# Reading Mutations in a Minibinder for FliJ

The surface this binder covers is mostly one helical face, a strip of proline, leucines and alanine bordered by charged side chains, with a loop at one end. It belongs to the flagellar protein FliJ from Acidobacteriota.

Target sequence: MAARFHFRLEPLRKLREALEREAERALARTLQAEQAVRDHLASLADQRQAIFESRRTAPGQALDLTLWRNGERFLVVLERRQIEGYERLREASAQVAAAREALVLAHRNHLMLVRLKERRALQHAREQQLREAIEMDELAVLRYHRQSA

Starting minibinder, 93 residues: SELERALREAERGGGASPERQRELVARVARLLLERMAEVSRELPGLRGEMRLFADALGEAMRGNPDFEDLVRIMRVTLNAIEEFVERERAEQA

The predicted pose of the binder on its target:
């Protein structure tokens, strides 16, 4: 009877697979956080542009000094928020890089056991083929001796 | 067992406060480490594997673990421990 292949470290391989999946989810979370910061910066840029567009008064309209002054105050707030947003982006990008490094390591750890399993499976298959070939030779020899007696 | 009950409680804890979630994780981690130590004493041939499991658990807890992900890792760890124990005892029979 051919013995079925059994990888003794399969529970460890499964654990390493779970760790890799966790690292993938962690990377996805850091990428989502980075994108949220980029979206916020894009919104600030849009708001800034809208203020500049609102200052292109139609011909014949008088300058509203209060409205213009309030626009200046808001531009100062937007600039401060943009500076803060770029700092957050640098931090978020650093977290993405760290998560990528963690995923690379988790993948390598899992891949090592995947490769070991593959080598053991091939070794097992070769051993079974050799055993079957020896058994067939033995049967042929016994059959030949019986016929020649 | 106390470990299985603790892990099931953690698996139900997705709606709990972050403080309660940290308590659930800490309890399951302690019990897993205690089980690994017990297995190492009773089945010395599995000492290497238990060290690898303890290292992997430590790595998972030091990361930026989402509670749900960490509970999944701990469940897989428990299943792996018991599968090794089952096989080791069957080989000694």
């Amino acid at each position: 009877m051919a013995a079925r292949f059994h990888f003794r470290l399969e529970p460890l391989r499964k654990l390493r697979e779970a760790l890799e999946r966790e690292a993938e989810r962690a990377l996805a979370r850091t990428l989502q956080a980075e994108q949220a910061v980029r979206d916020h910066l894009a919104s600030l840029a849009d708001q800034r542009q809208a203020i500049f567009e609102s200052r292109r008064t139609a011909p014949g309209q008088a300058l509203d000094l209060t409205l213009w002054r309030n626009g200046e105050r808001f531009l100062v707030v937007l600039e401060r928020r943009q500076i803060e947003g770029y700092e957050r982006l640098r931090e978020a990008s650093a977290q993405v890089a760290a998560a990528r490094e963690a995923l690379v390591l988790a993948h390598r750890n899992h891949l090592m056991l995947v490769r070991l399993k593959e080598r053991r499976a091939l070794q097992h298959a070769r051993e079974q083929q050799l055993r079957e070939a020896i058994e067939m030779d033995e049967l042929a020899v016994l059959r030949y001796h019986r016929q020649s007696a | 067992s106390e470990l299985e009950r603790a892990l099931r409680e953690a698996e139900r804890g997705g709606g709990a406060s972050p403080e309660r979630q940290r308590e659930l994780v800490a309890r399951v981690a302690r019990l897993l480490l205690e089980r690994m130590a017990e297995v190492s004493r009773e089945l010395p041939g599995l000492r290497g594997e238990m060290r690898l499991f303890a290292d992997a658990l430590g790595e998972a807890m030091r990361g930026n673990p989402d509670f749900e992900d960490l509970v999944r890792i701990m469940r897989v760890t428990l299943n792996a421990i018991e599968e090794f124990v089952e096989r080791e005892r069957a080989e000694q029979a």

Every structure and binding verdict here comes from computation, not experiment.

The binder's third and fourth helices lie over target Pro11, Leu12, Leu15, Ala18 and Leu19. Each design mutates the binder and is compared with the reference, the best design so far.

## A56Y/N64K/D66W

Problem: Is A56Y/N64K/D66W bad news for binding?

Solution: Yes, predicted binding suffers badly. Binder Ala56 rests on target Leu15, while loop residues Asn64 and Asp66 contribute little contact. The mutant has no reliable bound model. Tyrosine may crowd the interface, but no mutation is isolated.

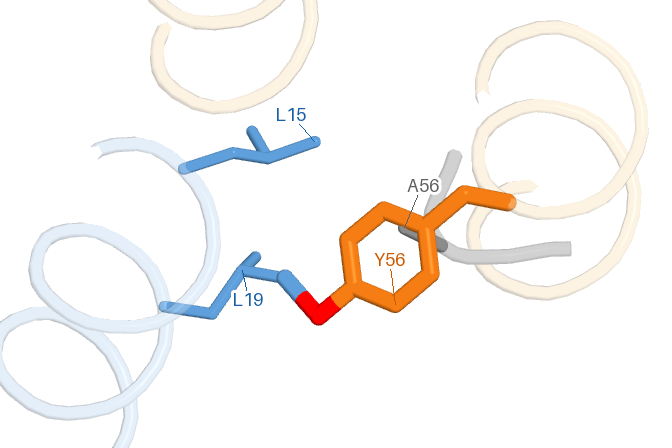
A56Y, with the old side chain gray, the new one orange, and target Leu15 and Leu19 blue. Dashes in these pictures mark polar contacts in a single prediction; the text follows the consensus of the predictions, so the two can differ.

## D69E

Problem: How does D69E affect predicted binding?

Solution: Negatively, and by a lot. Binder Asp69 lies against target Glu22 and forms salt bridges with target Arg25 and Arg29. Glutamate keeps the charge, yet placement becomes uncertain, suggesting that its extra carbon fits poorly.

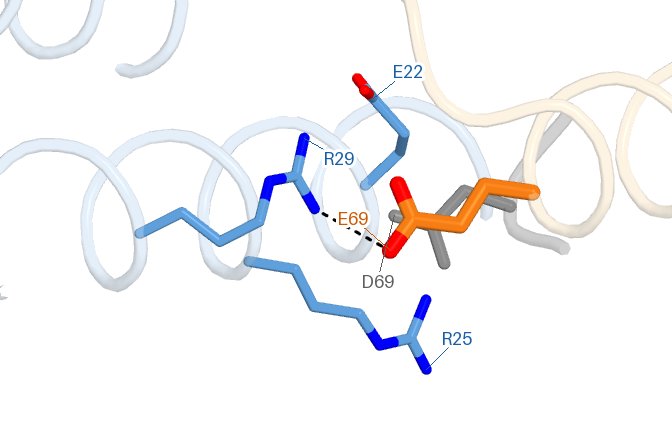
D69E beside target Glu22, Arg25 and Arg29.

## E49D/E59F/D66E

Problem: The claim is that E49D/E59F/D66E beats the reference. Agree or disagree?

Solution: Agree, it is predicted to bind better and becomes the reference. Binder Asp49 and Glu66 gain salt bridges to target Arg8 and Arg29, respectively. Position 59 trades its bridge to target Arg16 for nonpolar packing against target Ala102 and Leu105. Any of these could contribute.

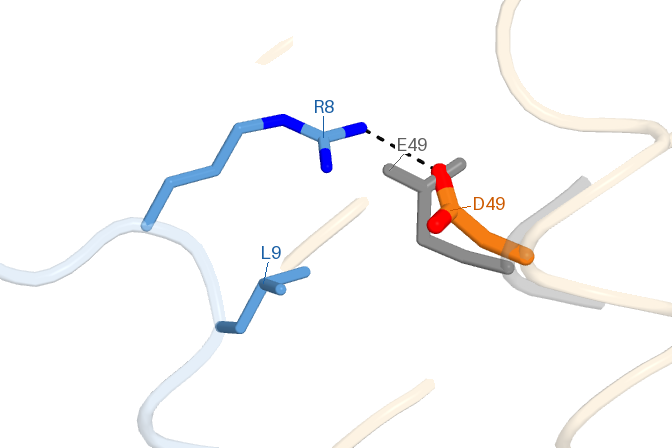
E49D beside target Arg8 and Leu9.

## D49I/N64Q/T77Y

Problem: Would you say D49I/N64Q/T77Y binds more tightly or more loosely?

Solution: Far more loosely in the prediction, which finds no dependable pose. Isoleucine cannot keep binder Asp49's bridge to target Arg8, and tyrosine may be too large where binder Thr77 grazes target Leu15.

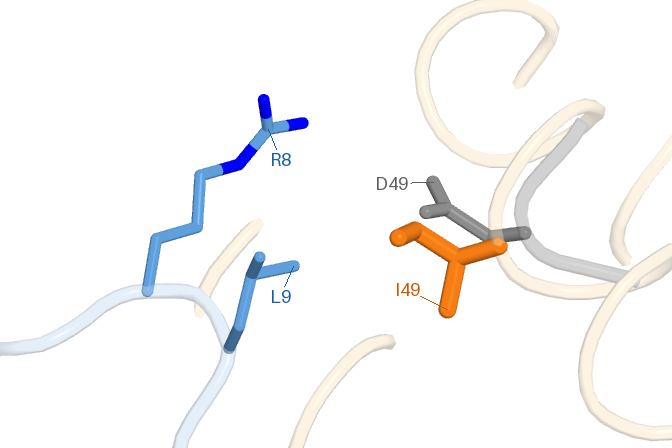
D49I with target Arg8 and Leu9.

## P65E/I73Q/R87Q

Problem: Is P65E/I73Q/R87Q expected to enhance or reduce affinity?

Solution: It is expected to reduce it sharply. In the reference, Pro65 touches target Glu22, Ile73 covers target Leu19 and Glu22, and Arg87 hydrogen-bonds to target His6. The mutant cannot be placed confidently, perhaps partly because polar glutamine is a poor partner for leucine.

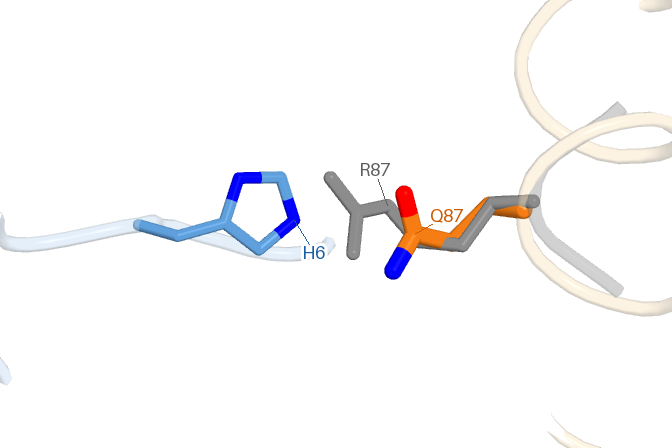
R87Q overlaid on the earlier pose, near target His6.

## D49G/R87I

Problem: Frankly, does D49G/R87I spell trouble?

Solution: Yes, computed binding drops steeply, leaving no trustworthy pose. Binder Asp49 and Arg87 hold the target's loop at Arg8 and His6. Neither replacement offers a polar side chain, which may release that end of the interface.

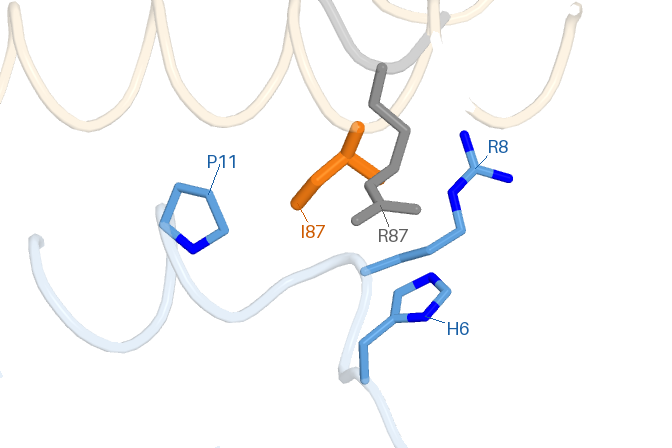
R87I near target His6, Arg8 and Pro11.

## L52E/R72E

Problem: Briefly, what is the predicted effect of L52E/R72E?

Solution: Strongly negative. Binder Leu52 skims target Leu12 and Arg16, and binder Arg72 sits near the like-charged target Arg25. Reversing that charge looks helpful, but no convincing complex emerges. Glutamates may be unwelcome beside the target's nonpolar Leu12 or acidic Glu22.

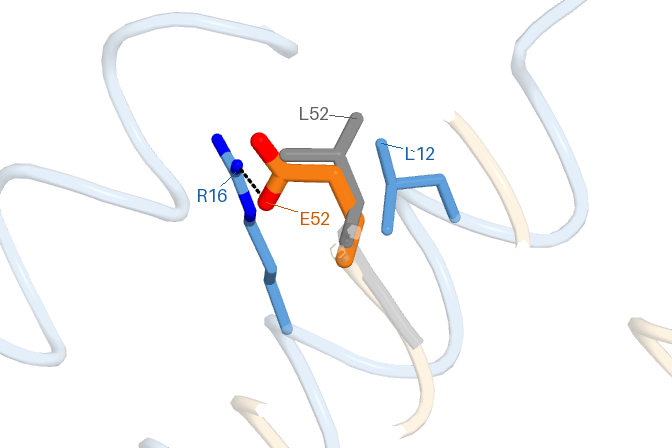
L52E beside target Leu12 and Arg16.

## G45A/N64L

Problem: Suppose G45A/N64L is called a better binder than the reference. Do you agree?

Solution: Agree, modelled binding improves, and both mutations carry forward. Binder Leu64 packs against target Glu22, whereas asparagine only brushes target Arg29. Binder Phe59 adds target Leu19 and Ala106, and binder Arg72 bridges to target Glu22. In exchange, binder Pro65 leaves target Glu22 and binder Asp69 loses its bridge to target Arg25. Ala45 makes no lasting contact, though it might stabilize the binder's third helix.

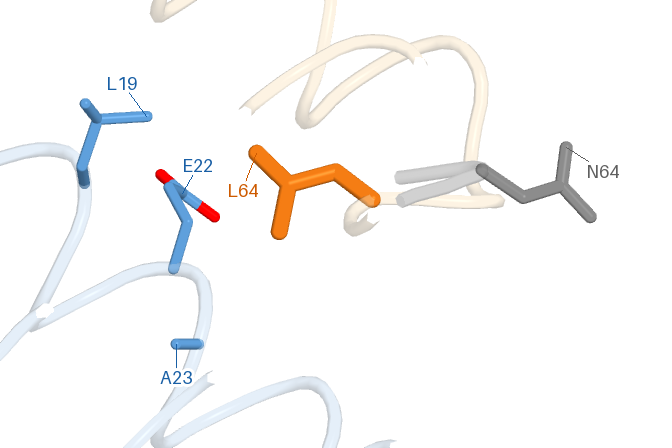
N64L with target Leu19, Glu22 and Ala23.

## I73F/T77F/E83T

Problem: Could you tell whether I73F/T77F/E83T tightens or loosens binding?

Solution: It loosens predicted binding. With phenylalanine, binder position 73 keeps target Leu19 but exchanges target Ala18 and Glu22 for Leu15. Binder Phe77 also presses on that leucine, while Thr83 retains target Pro11. Binder Ala56 loses target Leu15, so the rings may displace existing packing.

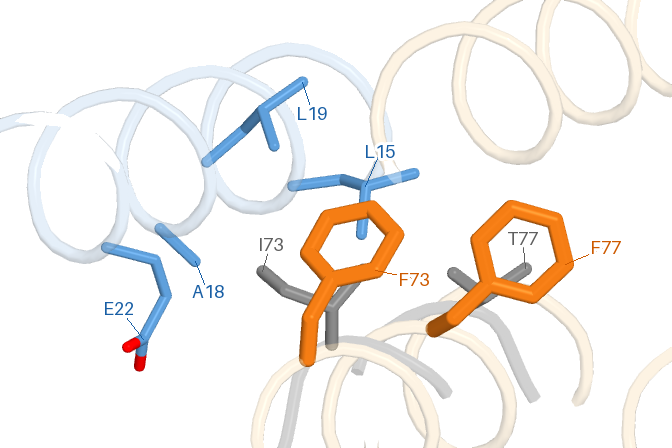
I73F/T77F with target Leu15, Ala18, Leu19 and Glu22.

## A45E/F53E

Problem: Should A45E/F53E raise or lower affinity?

Solution: It is expected to lower it greatly, with no credible pose. Binder Phe53 covers target Leu12 and Leu15, whereas Ala45 has no steady partner. Putting a charge against those leucines is the likelier cause, though it is not tested alone.

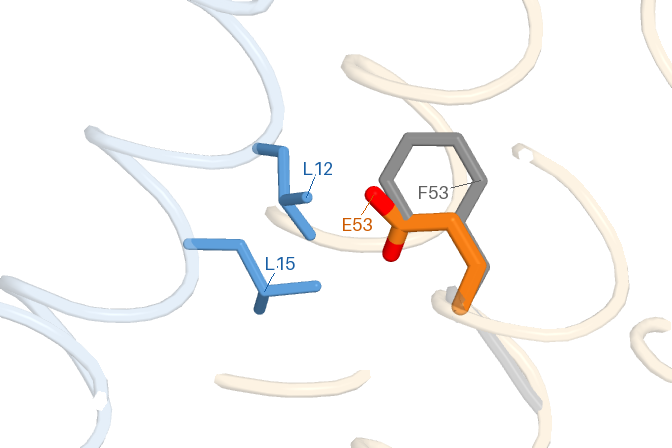
F53E overlaid on the earlier pose, near target Leu12 and Leu15.

## A56V

Problem: Honestly, is A56V bad news?

Solution: Yes, predicted binding suffers severely. Binder Ala56 nestles against target Leu15, and valine alone makes the pose uncertain. Its branched side chain probably needs more room than the helices leave.

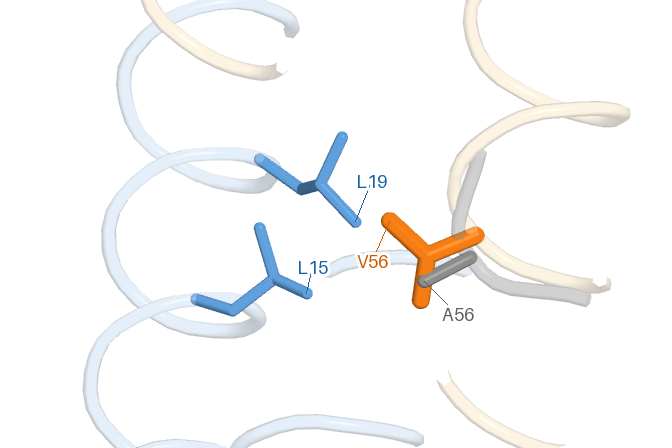
A56V overlaid on the earlier pose, near target Leu15 and Leu19.

## R72Y

Problem: In short, what is R72Y's computed effect on binding?

Solution: Very negative, with no settled pose. Tyrosine cannot reproduce binder Arg72's salt bridge to target Glu22. That attraction seems to outweigh repulsion from target Arg25, although the ring may also fit badly.

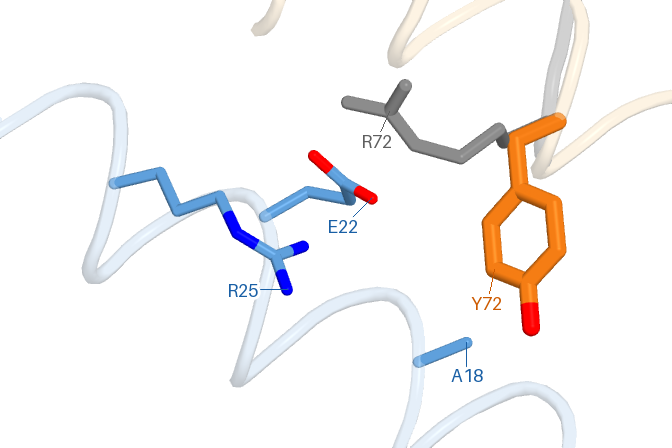
R72Y overlaid on the earlier pose, near target Ala18, Glu22 and Arg25.

## E83Q

Problem: The claim is that E83Q outperforms the reference. Agree or disagree?

Solution: Disagree; predicted binding is about equal, and the reference stays. Both side chains lean on target Pro11, suggesting that this contact does not need a charge.

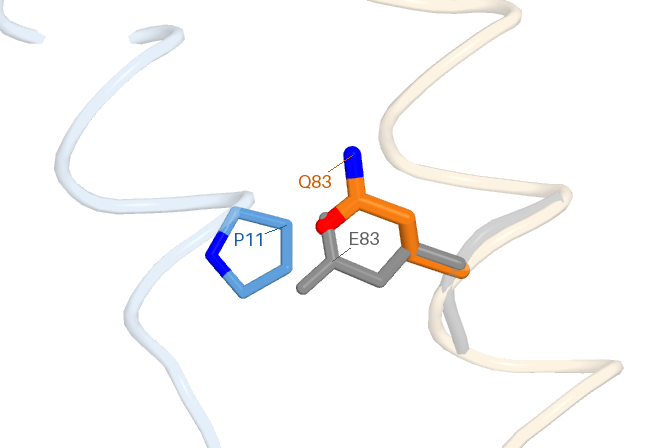
E83Q beside target Pro11.

## A60M/R72Y

Problem: Would you expect A60M/R72Y to hold FliJ more tightly or more loosely?

Solution: Much more loosely, as modelled, and without reliable placement. Binder Ala60 only just reaches target Leu19, and methionine there does not rescue R72Y. Since tyrosine is damaging alone, methionine's own effect remains unclear.

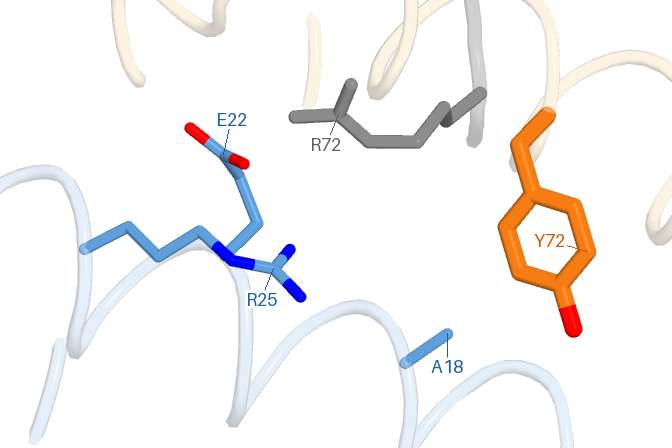
R72Y with target Ala18, Glu22 and Arg25.

## A56M

Problem: Is A56M likely to enhance or reduce affinity?

Solution: A large reduction is expected. Methionine is flexible and nonpolar, yet replacing the alanine against target Leu15 again leaves no dependable pose. Together with valine and tyrosine, it points to a size limit.

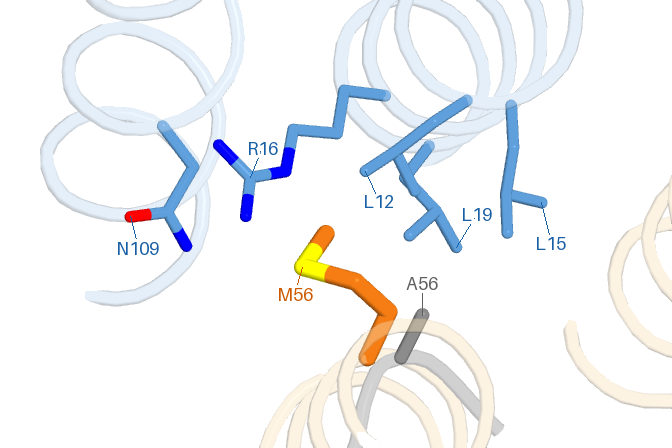
A56M among target Leu12, Leu15, Arg16, Leu19 and Asn109.

## D69S

Problem: Plainly put, is D69S bad news?

Solution: No, good news: predicted binding rises, and this becomes the reference. Binder Asp69 bridges to target Arg29 but sits close to the like-charged target Glu22. Serine gives up the bridge and hydrogen-bonds to that glutamate. Relief of repulsion is a plausible reason, consistent with the poor showing of the longer, still acidic D69E.

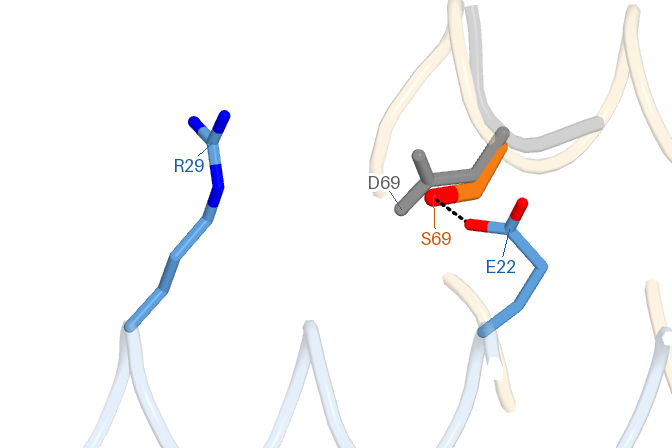
D69S beside target Glu22 and Arg29.

## L52M/F59H/L64E

Problem: What is the predicted effect of L52M/F59H/L64E?

Solution: Negative. Binder Met52 keeps target Leu12, but His59 loses phenylalanine's whole nonpolar patch, and Glu64 leaves target Glu22, possibly through repulsion. Binder Ala56 also slips off target Leu15. A new bridge from binder Glu83 to target Lys14 does not compensate.

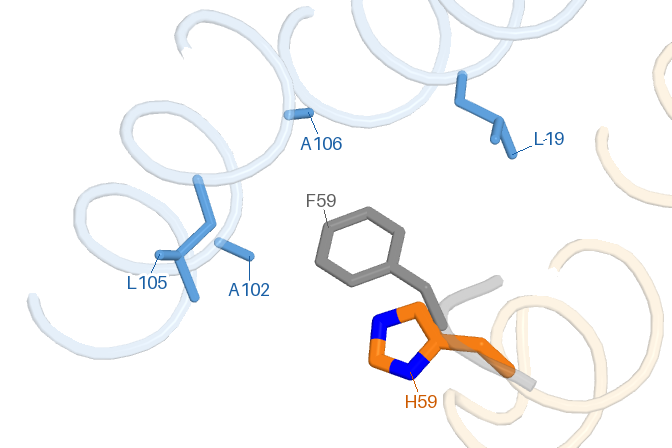
F59H with target Leu19, Ala102, Leu105 and Ala106.

## What FliJ asks of a binder

The best design carries G45A/E49D/E59F/N64L/D66E/D69S. It has a confidently modelled interface and is predicted to bind far better than the start.

Final sequence: SELERALREAERGGGASPERQRELVARVARLLLERMAEVSRELPALRGDMRLFADALGFAMRGLPEFESLVRIMRVTLNAIEEFVERERAEQA

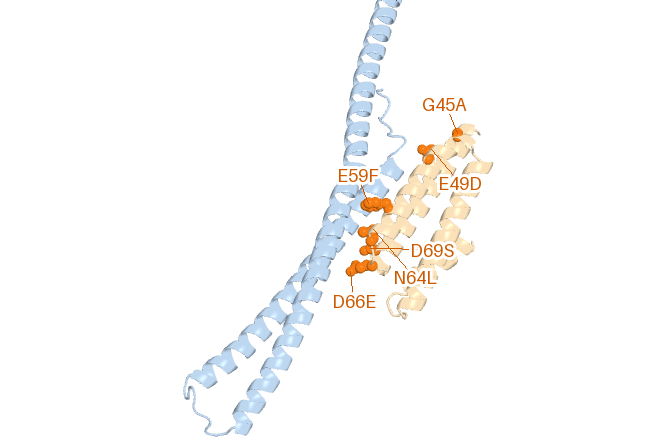
The final complex, with the target pale blue, the binder pale orange and side chains that differ from the start as orange spheres.

The predictions favor a closely fitted nonpolar center. Binder Leu52, Phe53, Ala56, Ile73, Val76, Ala80 and Phe84 cover the target from Leu9 to Leu19, and binder Phe59 extends that cover to target Ala102, Leu105 and Ala106.

Around this center, they favor matched polar partners: binder Asp49 with target Arg8, Glu66 with target Arg29, and Arg87 with target His6. Target Glu22 is best met by the binder's small, neutral Ser69, positive Arg72 and nonpolar Leu64.

Single mutations give the firmest advice: keep binder position 56 tiny, prefer serine to an acid at 69, retain arginine at 72, and allow glutamate or glutamine at 83. Combined mutations suggest, less firmly, avoiding polar side chains against the target's leucines, extra rings around its Leu15, and acids beside its Glu22.